Minibinder changes against an ABM domain-containing protein from Actinomycetes

A histidine at the end of a helix, just ahead of a glycine-proline loop, marks this site on an ABM domain-containing protein from Actinomycetes. The binder has 66 residues and meets it with two helices. All structures and outcomes here are computed, so effects on binding are informed guesses rather than measurements.

Target sequence: MSMHETTTLLFRNTMRITDGHMAGFRAAVARAVAFAERHGPQLMVQTFVDEERMLAHSFQLYRDSDAVRAHWRLADPYIREVMEHCRVECFEVFGEPDADVVAGVRSALGDQCVPAFSPRVAGFVRFATAPGA

Starting binder: SEREKILEELDREMDELVEMILEQERRIRRMEKRGEDPKEIKEAKDYLESLYKMFHAAPDEYESLQ

Computed backbone of the complex, before any changes:
Amino acid sequence: MSMHETTTLLFRNTMRITDGHMAGFRAAVARAVAFAERHGPQLMVQTFVDEERMLAHSFQLYRDSDAVRAHWRLADPYIREVMEHCRVECFEVFGEPDADVVAGVRSALGDQCVPAFSPRVAGFVRFATAPGA
Amino acid sequence: SEREKILEELDREMDELVEMILEQERRIRRMEKRGEDPKEIKEAKDYLESLYKMFHAAPDEYESLQ
Repeated sequence: MSMHETTTLLFRNTMRITDGHMAGFRAAVARAVAFAERHGPQLMVQTFVDEERMLAHSFQLYRDSDAVRAHWRLADPYIREVMEHCRVECFEVFGEPDADVVAGVRSALGDQCVPAFSPRVAGFVRFATAPGA
Repeated sequence: SEREKILEELDREMDELVEMILEQERRIRRMEKRGEDPKEIKEAKDYLESLYKMFHAAPDEYESLQ
């Protein structure tokens, strides 16, 4: 992958955790992230919790829209498991997703929230290489 | 252990399937942009569906070994 590729997509999902479900949410997230690390198409997945507010934020970086399509098909049961413990409060897509990906986001969210789409102005991705011994 | 070796092999096969899936997704998009024969695009999509089916069958086998 070129370090100058501008096809990347960054997804931010803000989830309201259901009262009494914090432990279940954390466990489901751990399984979903482990699956994504082993087999998922994402370049990055980071999920954070604000326990006081009962909110979680997931950040997912994709190489392109094809990676998003694959994620939805590969990880469906893990996504469903996470969603047993929360609802989507805010969903943000950064970059230029293909039209069917936009439609898929809207369809998946239904009436939970209206997704926000923000096109790229500038950016880059740089991952550290393993240091020498 | 023999169980650990089997699980590691299944894991590698699943990862290889994901790489094939991503490449096939990109191939189909290129075919569509170039306006290739609809029959050939259909065949490529059918193959893609078979790859997803293979991937989803693997978790059941993977779970049964754990």

Each step changes the best binder so far, called the parent, and is compared with it.

Step 1. Asp11Ser and Phe55Leu alter two binder neighbours of the target's His39. Asp11 hydrogen-bonds to it and pairs with target Arg38, while Phe55 also lies against target Phe35 and Leu74. The variant ranks far worse and cannot be placed reliably. Lost charge, lost aromatic surface or both may be responsible.

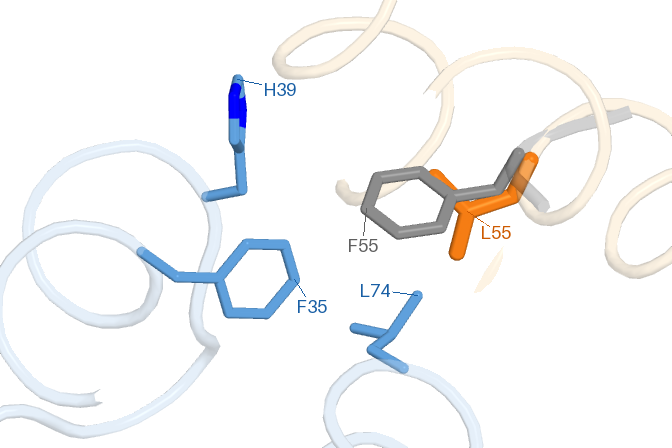
Phe55Leu on the parent's pose, with the old side chain gray, the new one orange and target Phe35, His39 and Leu74 blue. Each close-up shows one of several predicted models, with close polar atoms joined by dashes; only those that persist from model to model count as bonds in the text.

Step 2. Glu25Arg and Arg29Tyr replace residues beside the target's Asp66 and Arg69, with Arg29 salt-bridging to Asp66. The pair underperforms badly in silico, leaving the binding mode uncertain. An arginine at 25 may be repelled by Arg69.

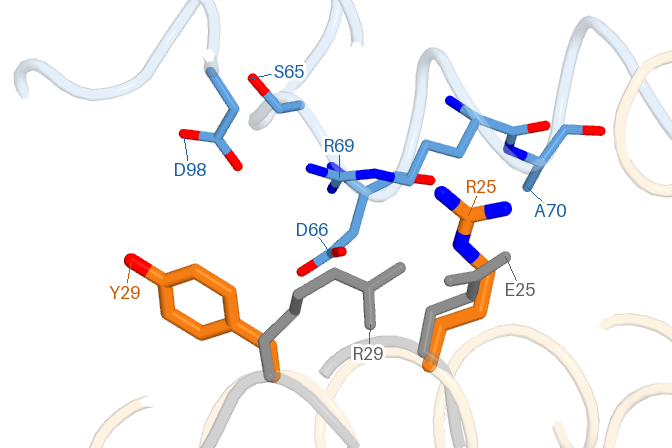
Glu25Arg and Arg29Tyr on the parent's pose, near target Asp66 and Arg69.

Step 3. Asp11Leu and Glu49Gln neutralize the acids paired with target Arg38 and Arg73, respectively. The result ranks far worse, without a dependable pose. Neither replacement can form a salt bridge, which plausibly matters on this arginine-rich surface.

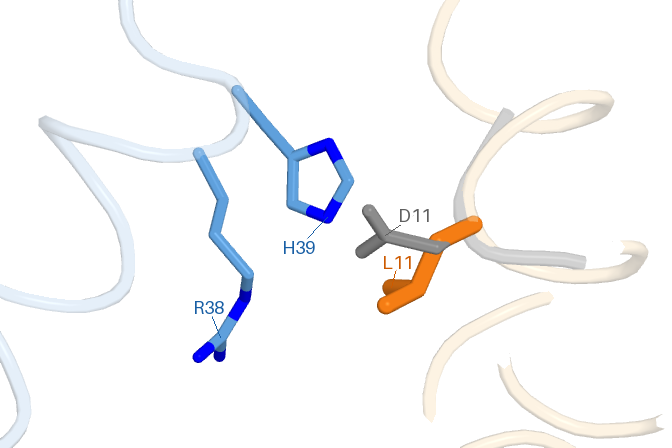
Asp11Leu on the parent's pose, near target Arg38 and His39.

Step 4. Val18Leu enlarges a side chain resting on target His39 and Leu74, while Ile6Arg and Met54Gln change positions without lasting target contacts. This combination ranks worse. Leu18 reaches target Pro41, binder Tyr52 gains target Ala70, and binder Asp11 loses its salt bridge. The two changes away from the target might weaken the binder's own hydrophobic packing.

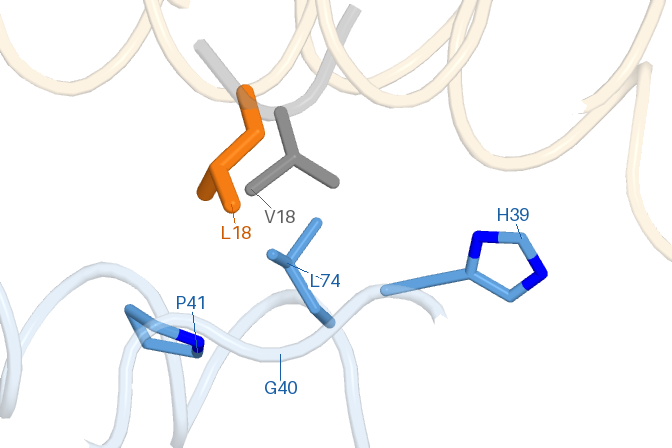
Val18Leu with target His39, Gly40, Pro41 and Leu74.

Step 5. Asp15Ser, Tyr52Asn and His56Phe come together. Asp15 grazes target Arg38 and His39, Tyr52 covers target Arg73 and Leu74, and His56 touches Leu74 and hydrogen-bonds to the Arg73 backbone. In silico the variant underperforms by a wide margin, and its position is unresolved. Losing both the tyrosine ring and the backbone bond probably loosens the second helix's hold.

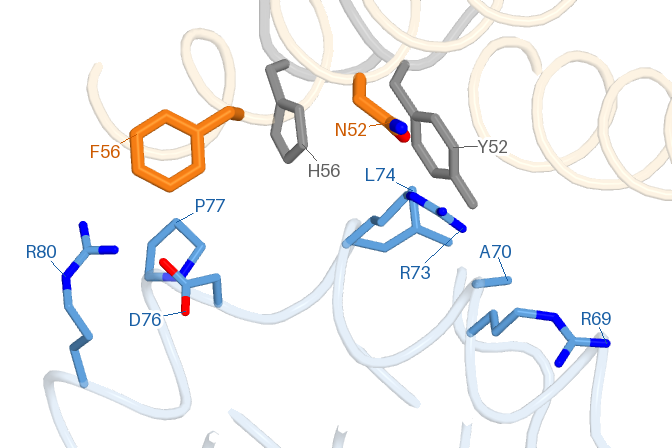
His56Phe and Tyr52Asn near target Arg73 and Leu74.

Step 6. Arg29Gln removes the partner of target Asp66, and Tyr52Ser removes the ring over target Arg73 and Leu74. The design ranks worse. It docks differently, with neither new residue keeping a target contact. Serine is probably too small to cover the surface that tyrosine does.

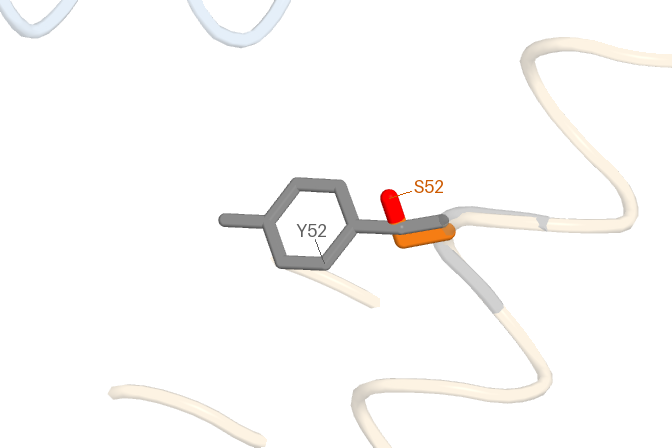
Tyr52Ser, with the old binder laid onto the new pose.

Step 7. Glu25Gln neutralizes the acid beside target Asp66 and Arg69, and Tyr52Asp replaces the ring on target Arg73 and Leu74. A far worse ranking follows, with no trustworthy placement. Any relief of repulsion from Asp66 seems outweighed, perhaps by the loss of the ring or of attraction to Arg69.

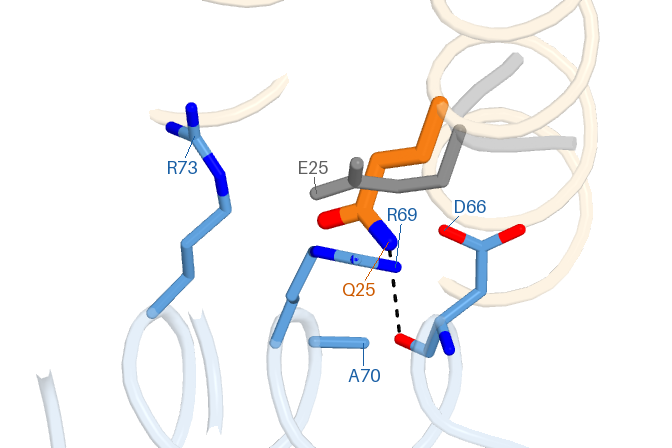
Glu25Gln near target Asp66, Arg69 and Arg73.

Step 8. Glu49Lys reverses the charge paired with target Arg73, and Phe55Leu shrinks the contact with target Phe35, His39 and Leu74. The variant underperforms in silico, and no clear pose emerges. Lysine should repel Arg73, although its effect cannot be separated from the leucine's.

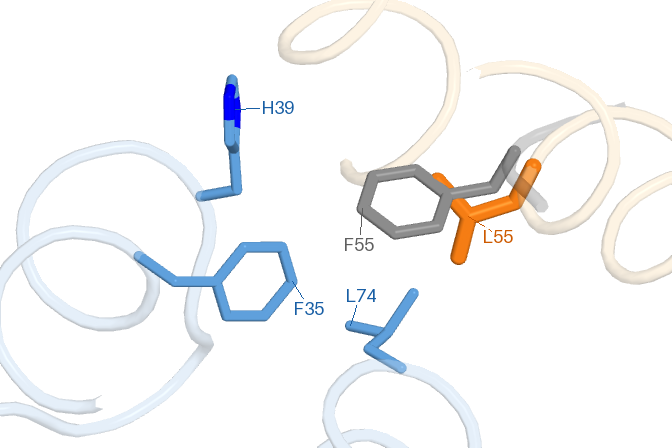
Phe55Leu on the parent's pose, near target Phe35, His39 and Leu74.

Step 9. Val18Leu, at the contact with target His39 and Leu74, is paired with Pro59Asn, at a second-helix position with no regular target partner. The design ranks far better and becomes the parent. Leu18 lies along target His39, Gly40 and Pro41, and Asn59 hydrogen-bonds to target Tyr78. Binder Tyr52 gains target Ala70, and binder Tyr62 gains target Arg38, which loses its salt bridge to Asp11. Removing proline may also regularize the helix. Since Leu18 also appears in step 4, the gain cannot be assigned to it alone.

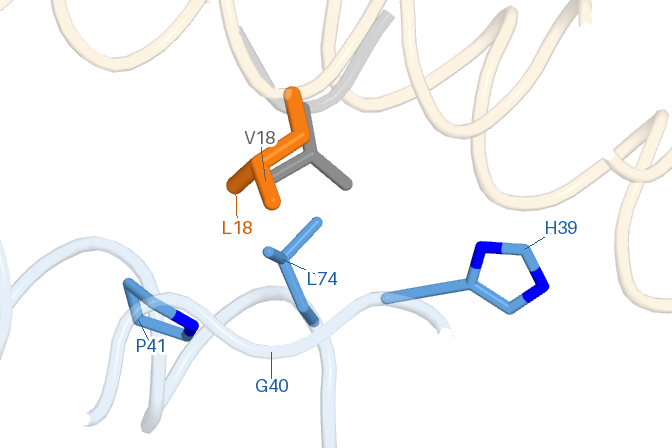
Val18Leu with target His39, Gly40, Pro41 and Leu74.

Step 10. Asp11Ala removes a hydrogen bond to target His39, and Tyr62Arg replaces the ring against target Arg38. The variant ranks worse. Arg62 hydrogen-bonds to target Tyr78, but Ala11 only skims the surface, and binder Asp15 and Phe55 lose their His39 contacts. The cost probably lies in this thinner network around the histidine.

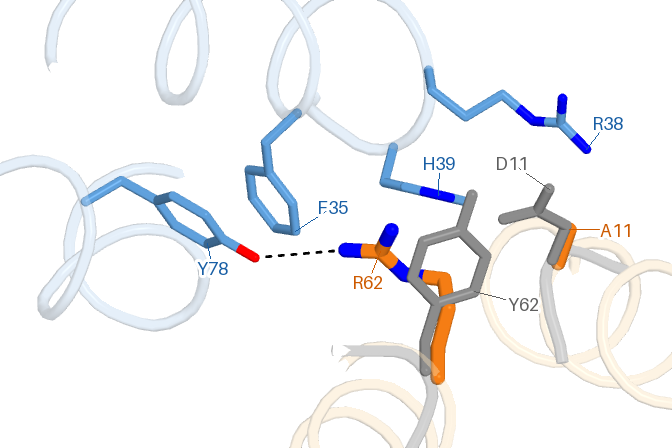
Tyr62Arg and Asp11Ala with target Arg38, His39 and Tyr78.

Step 11. Arg26Lys changes a residue that brushes target Asp66, and Glu63Met one that hydrogen-bonds to target Tyr78. Together they greatly underperform in silico. Lys26 remains peripheral and Met63 hardly reaches Tyr78. Binder Asp11 and Tyr62 gain polar contacts with target Arg38, but these apparently cannot offset the lost Tyr78 bond.

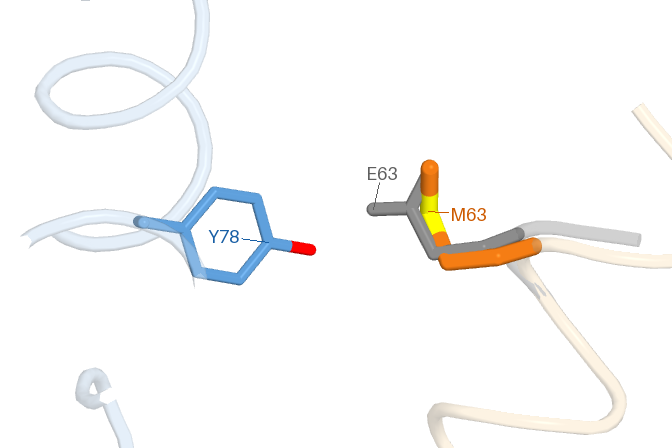
Glu63Met beside target Tyr78.

Step 12. Glu49Asp shortens the acid paired with target Arg73, and Tyr52Phe takes the hydroxyl off the ring covering target Ala70, Arg73 and Leu74. This ranks worse. Both positions keep their partners, but binder Glu25 and Arg29 slip off target Arg69. The contacts do not clearly explain the drop.

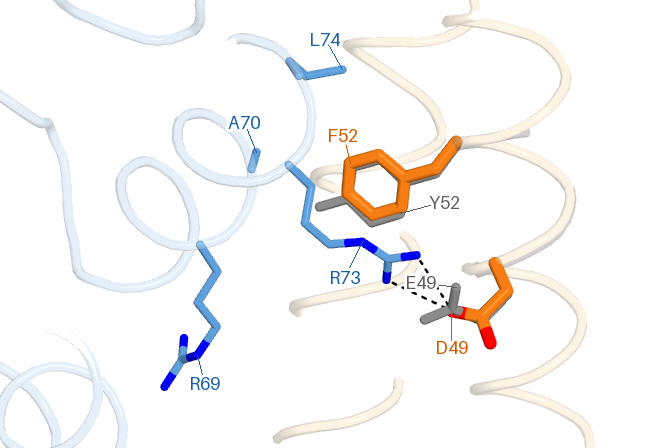
Tyr52Phe and Glu49Asp with target Arg69, Ala70, Arg73 and Leu74.

Step 13. Leu22Gly strips the side chain resting on target Pro41, and Glu25Tyr puts a ring in place of the acid beside target Asp66 and Arg69. The ranking is far worse. Tyr25 touches both residues, but Gly22 loses contact, and binder Arg29 and Tyr52 each lose a partner. Glycine probably leaves a gap and makes the helix more flexible.

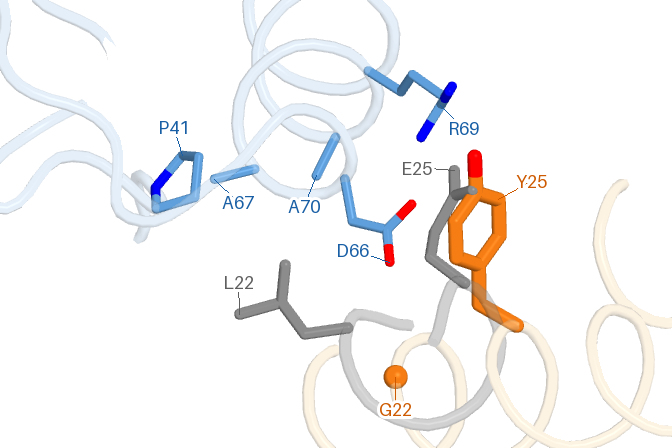
Glu25Tyr and Leu22Gly with target Pro41, Asp66 and Arg69.

Step 14. Leu18Tyr enlarges the residue along target His39, Gly40 and Pro41, while Arg29Ile removes the salt bridge to target Asp66. The variant falls far below the parent in the ranking. Tyr18 reaches target Pro41, Ala70 and Leu74, Ile29 has no steady partner, and binder Leu22 leaves Pro41. New salt bridges form elsewhere, but the larger ring may be displacing its neighbours.

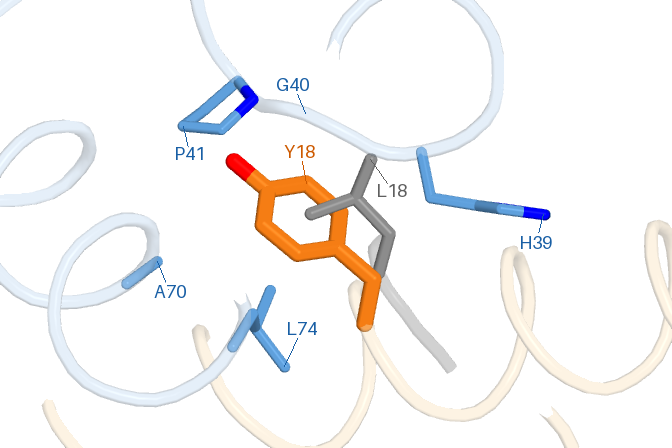
Leu18Tyr with target His39, Pro41, Ala70 and Leu74.

Step 15. Asn59Leu and Glu63Pro replace two hydrogen-bond partners of target Tyr78. The pair underperforms heavily in silico. Leu59 settles against target Phe35, while Pro63 makes no lasting contact. Hydrophobic packing seems a poor substitute for the two bonds, and proline may distort the helix end.

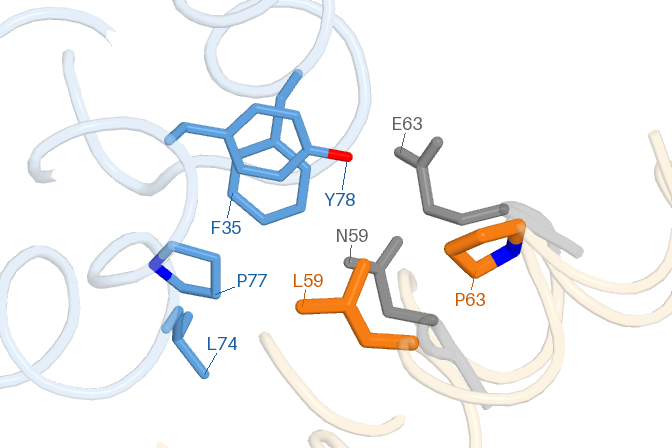
Asn59Leu and Glu63Pro with target Phe35 and Tyr78.

Step 16. Arg26His, Arg27Ile and Arg29Ser remove three first-helix arginines. Arg26 brushes target Asp66, Arg27 has no stable contact, and Arg29 bridges to Asp66 while lying against target Arg69. The variant outperforms the parent in silico and replaces it. His26 touches target Met1, Ser29 makes only glancing contacts, and binder Leu22 gains target Ala67. Less positive charge may suit this surface, though lone removals are untested and variants lacking Arg29 in steps 2, 6 and 14 rank worse.

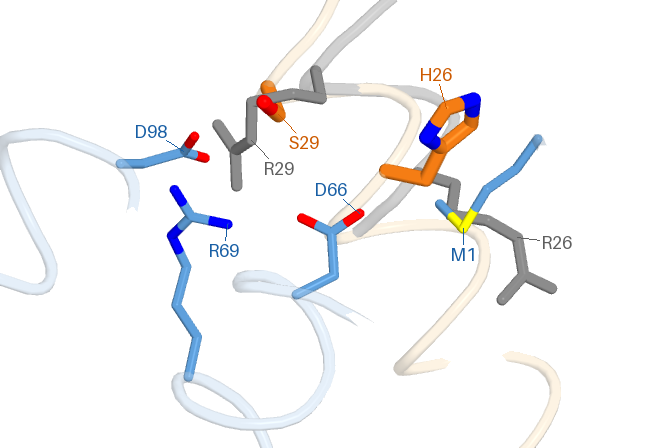
Arg29Ser and Arg26His with target Met1, Asp66, Arg69 and Asp98.

Step 17. Glu19Pro and Ile28Val change first-helix residues with no sustained target contact. The design ranks better and is carried forward. Neither new residue engages the target, and binder Tyr62 leaves target Arg38. The contacts do not account for the gain, which is unexpected for a proline within a helix.

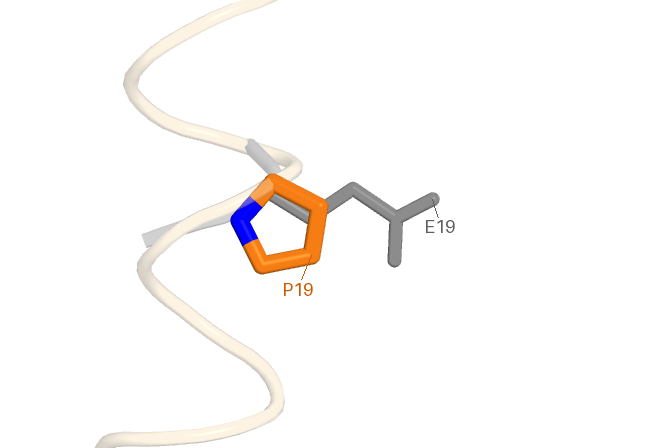
Glu19Pro, with no target residue close enough to draw.

Step 18. Glu25Pro replaces the acid against target Asp66 and Arg69, and Asn59Gly removes a hydrogen bond to target Tyr78. The variant ranks far worse and has no reliable pose. Each change deletes a contacting side chain and may also disturb its helix.

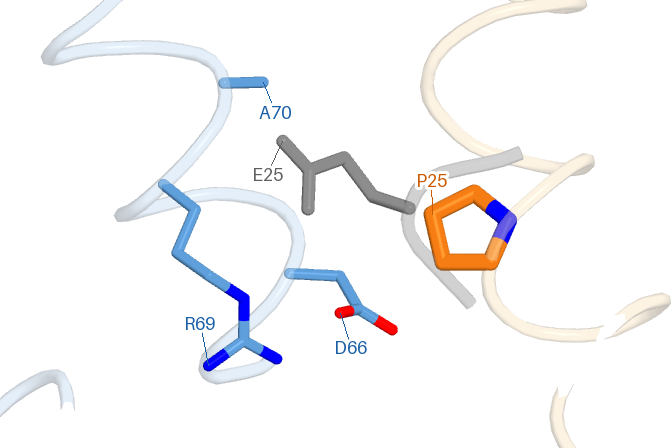
Glu25Pro near target Asp66, Arg69 and Ala70.

The best design is that of step 17, which ranks far better than the start and has a confidently predicted interface. It carries Val18Leu, Glu19Pro, Arg26His, Arg27Ile, Ile28Val, Arg29Ser and Pro59Asn.

Final binder: SEREKILEELDREMDELLPMILEQEHIVSRMEKRGEDPKEIKEAKDYLESLYKMFHAANDEYESLQ

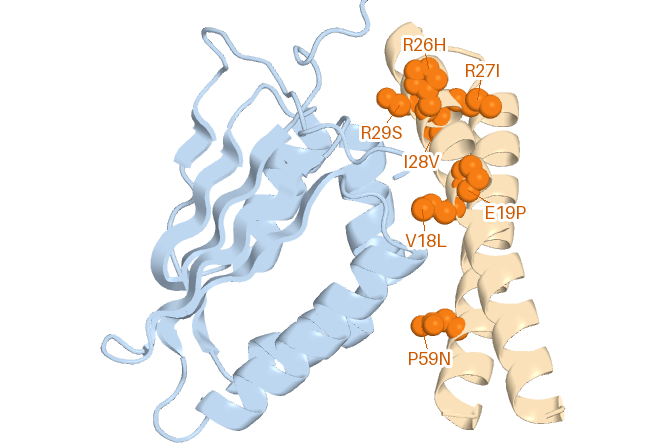
The final complex, with the target pale blue, the binder pale orange and side chains that differ from the start as orange spheres.

The predictions favor a binder that surrounds the target's His39, with Asp11 and Asp15 as hydrogen-bond partners and Met14 and Phe55 as packing. Leucines at 18 and 22 suit target Pro41. Aromatic residues at 52 and 55, together with His56, cover target Leu74 and its neighbours. Polar side chains carry the edges: Glu49 pairs with target Arg73, and Asn59 and Glu63 bond to target Tyr78. Glu25 lies against target Arg69, while His26 and Lys33 meet target Asp66 and Asp98 in the final model.

The predictions disfavor small residues at 22 and 52, tyrosine at 18, leucine at 55, loss of the acids at 11, 25 and 49, and loss of the Tyr78 bonds. Salt bridges from Asp11 to target Arg38 and from Arg29 to target Asp66 appear dispensable. Every step combines changes, so these preferences for single positions remain inferences.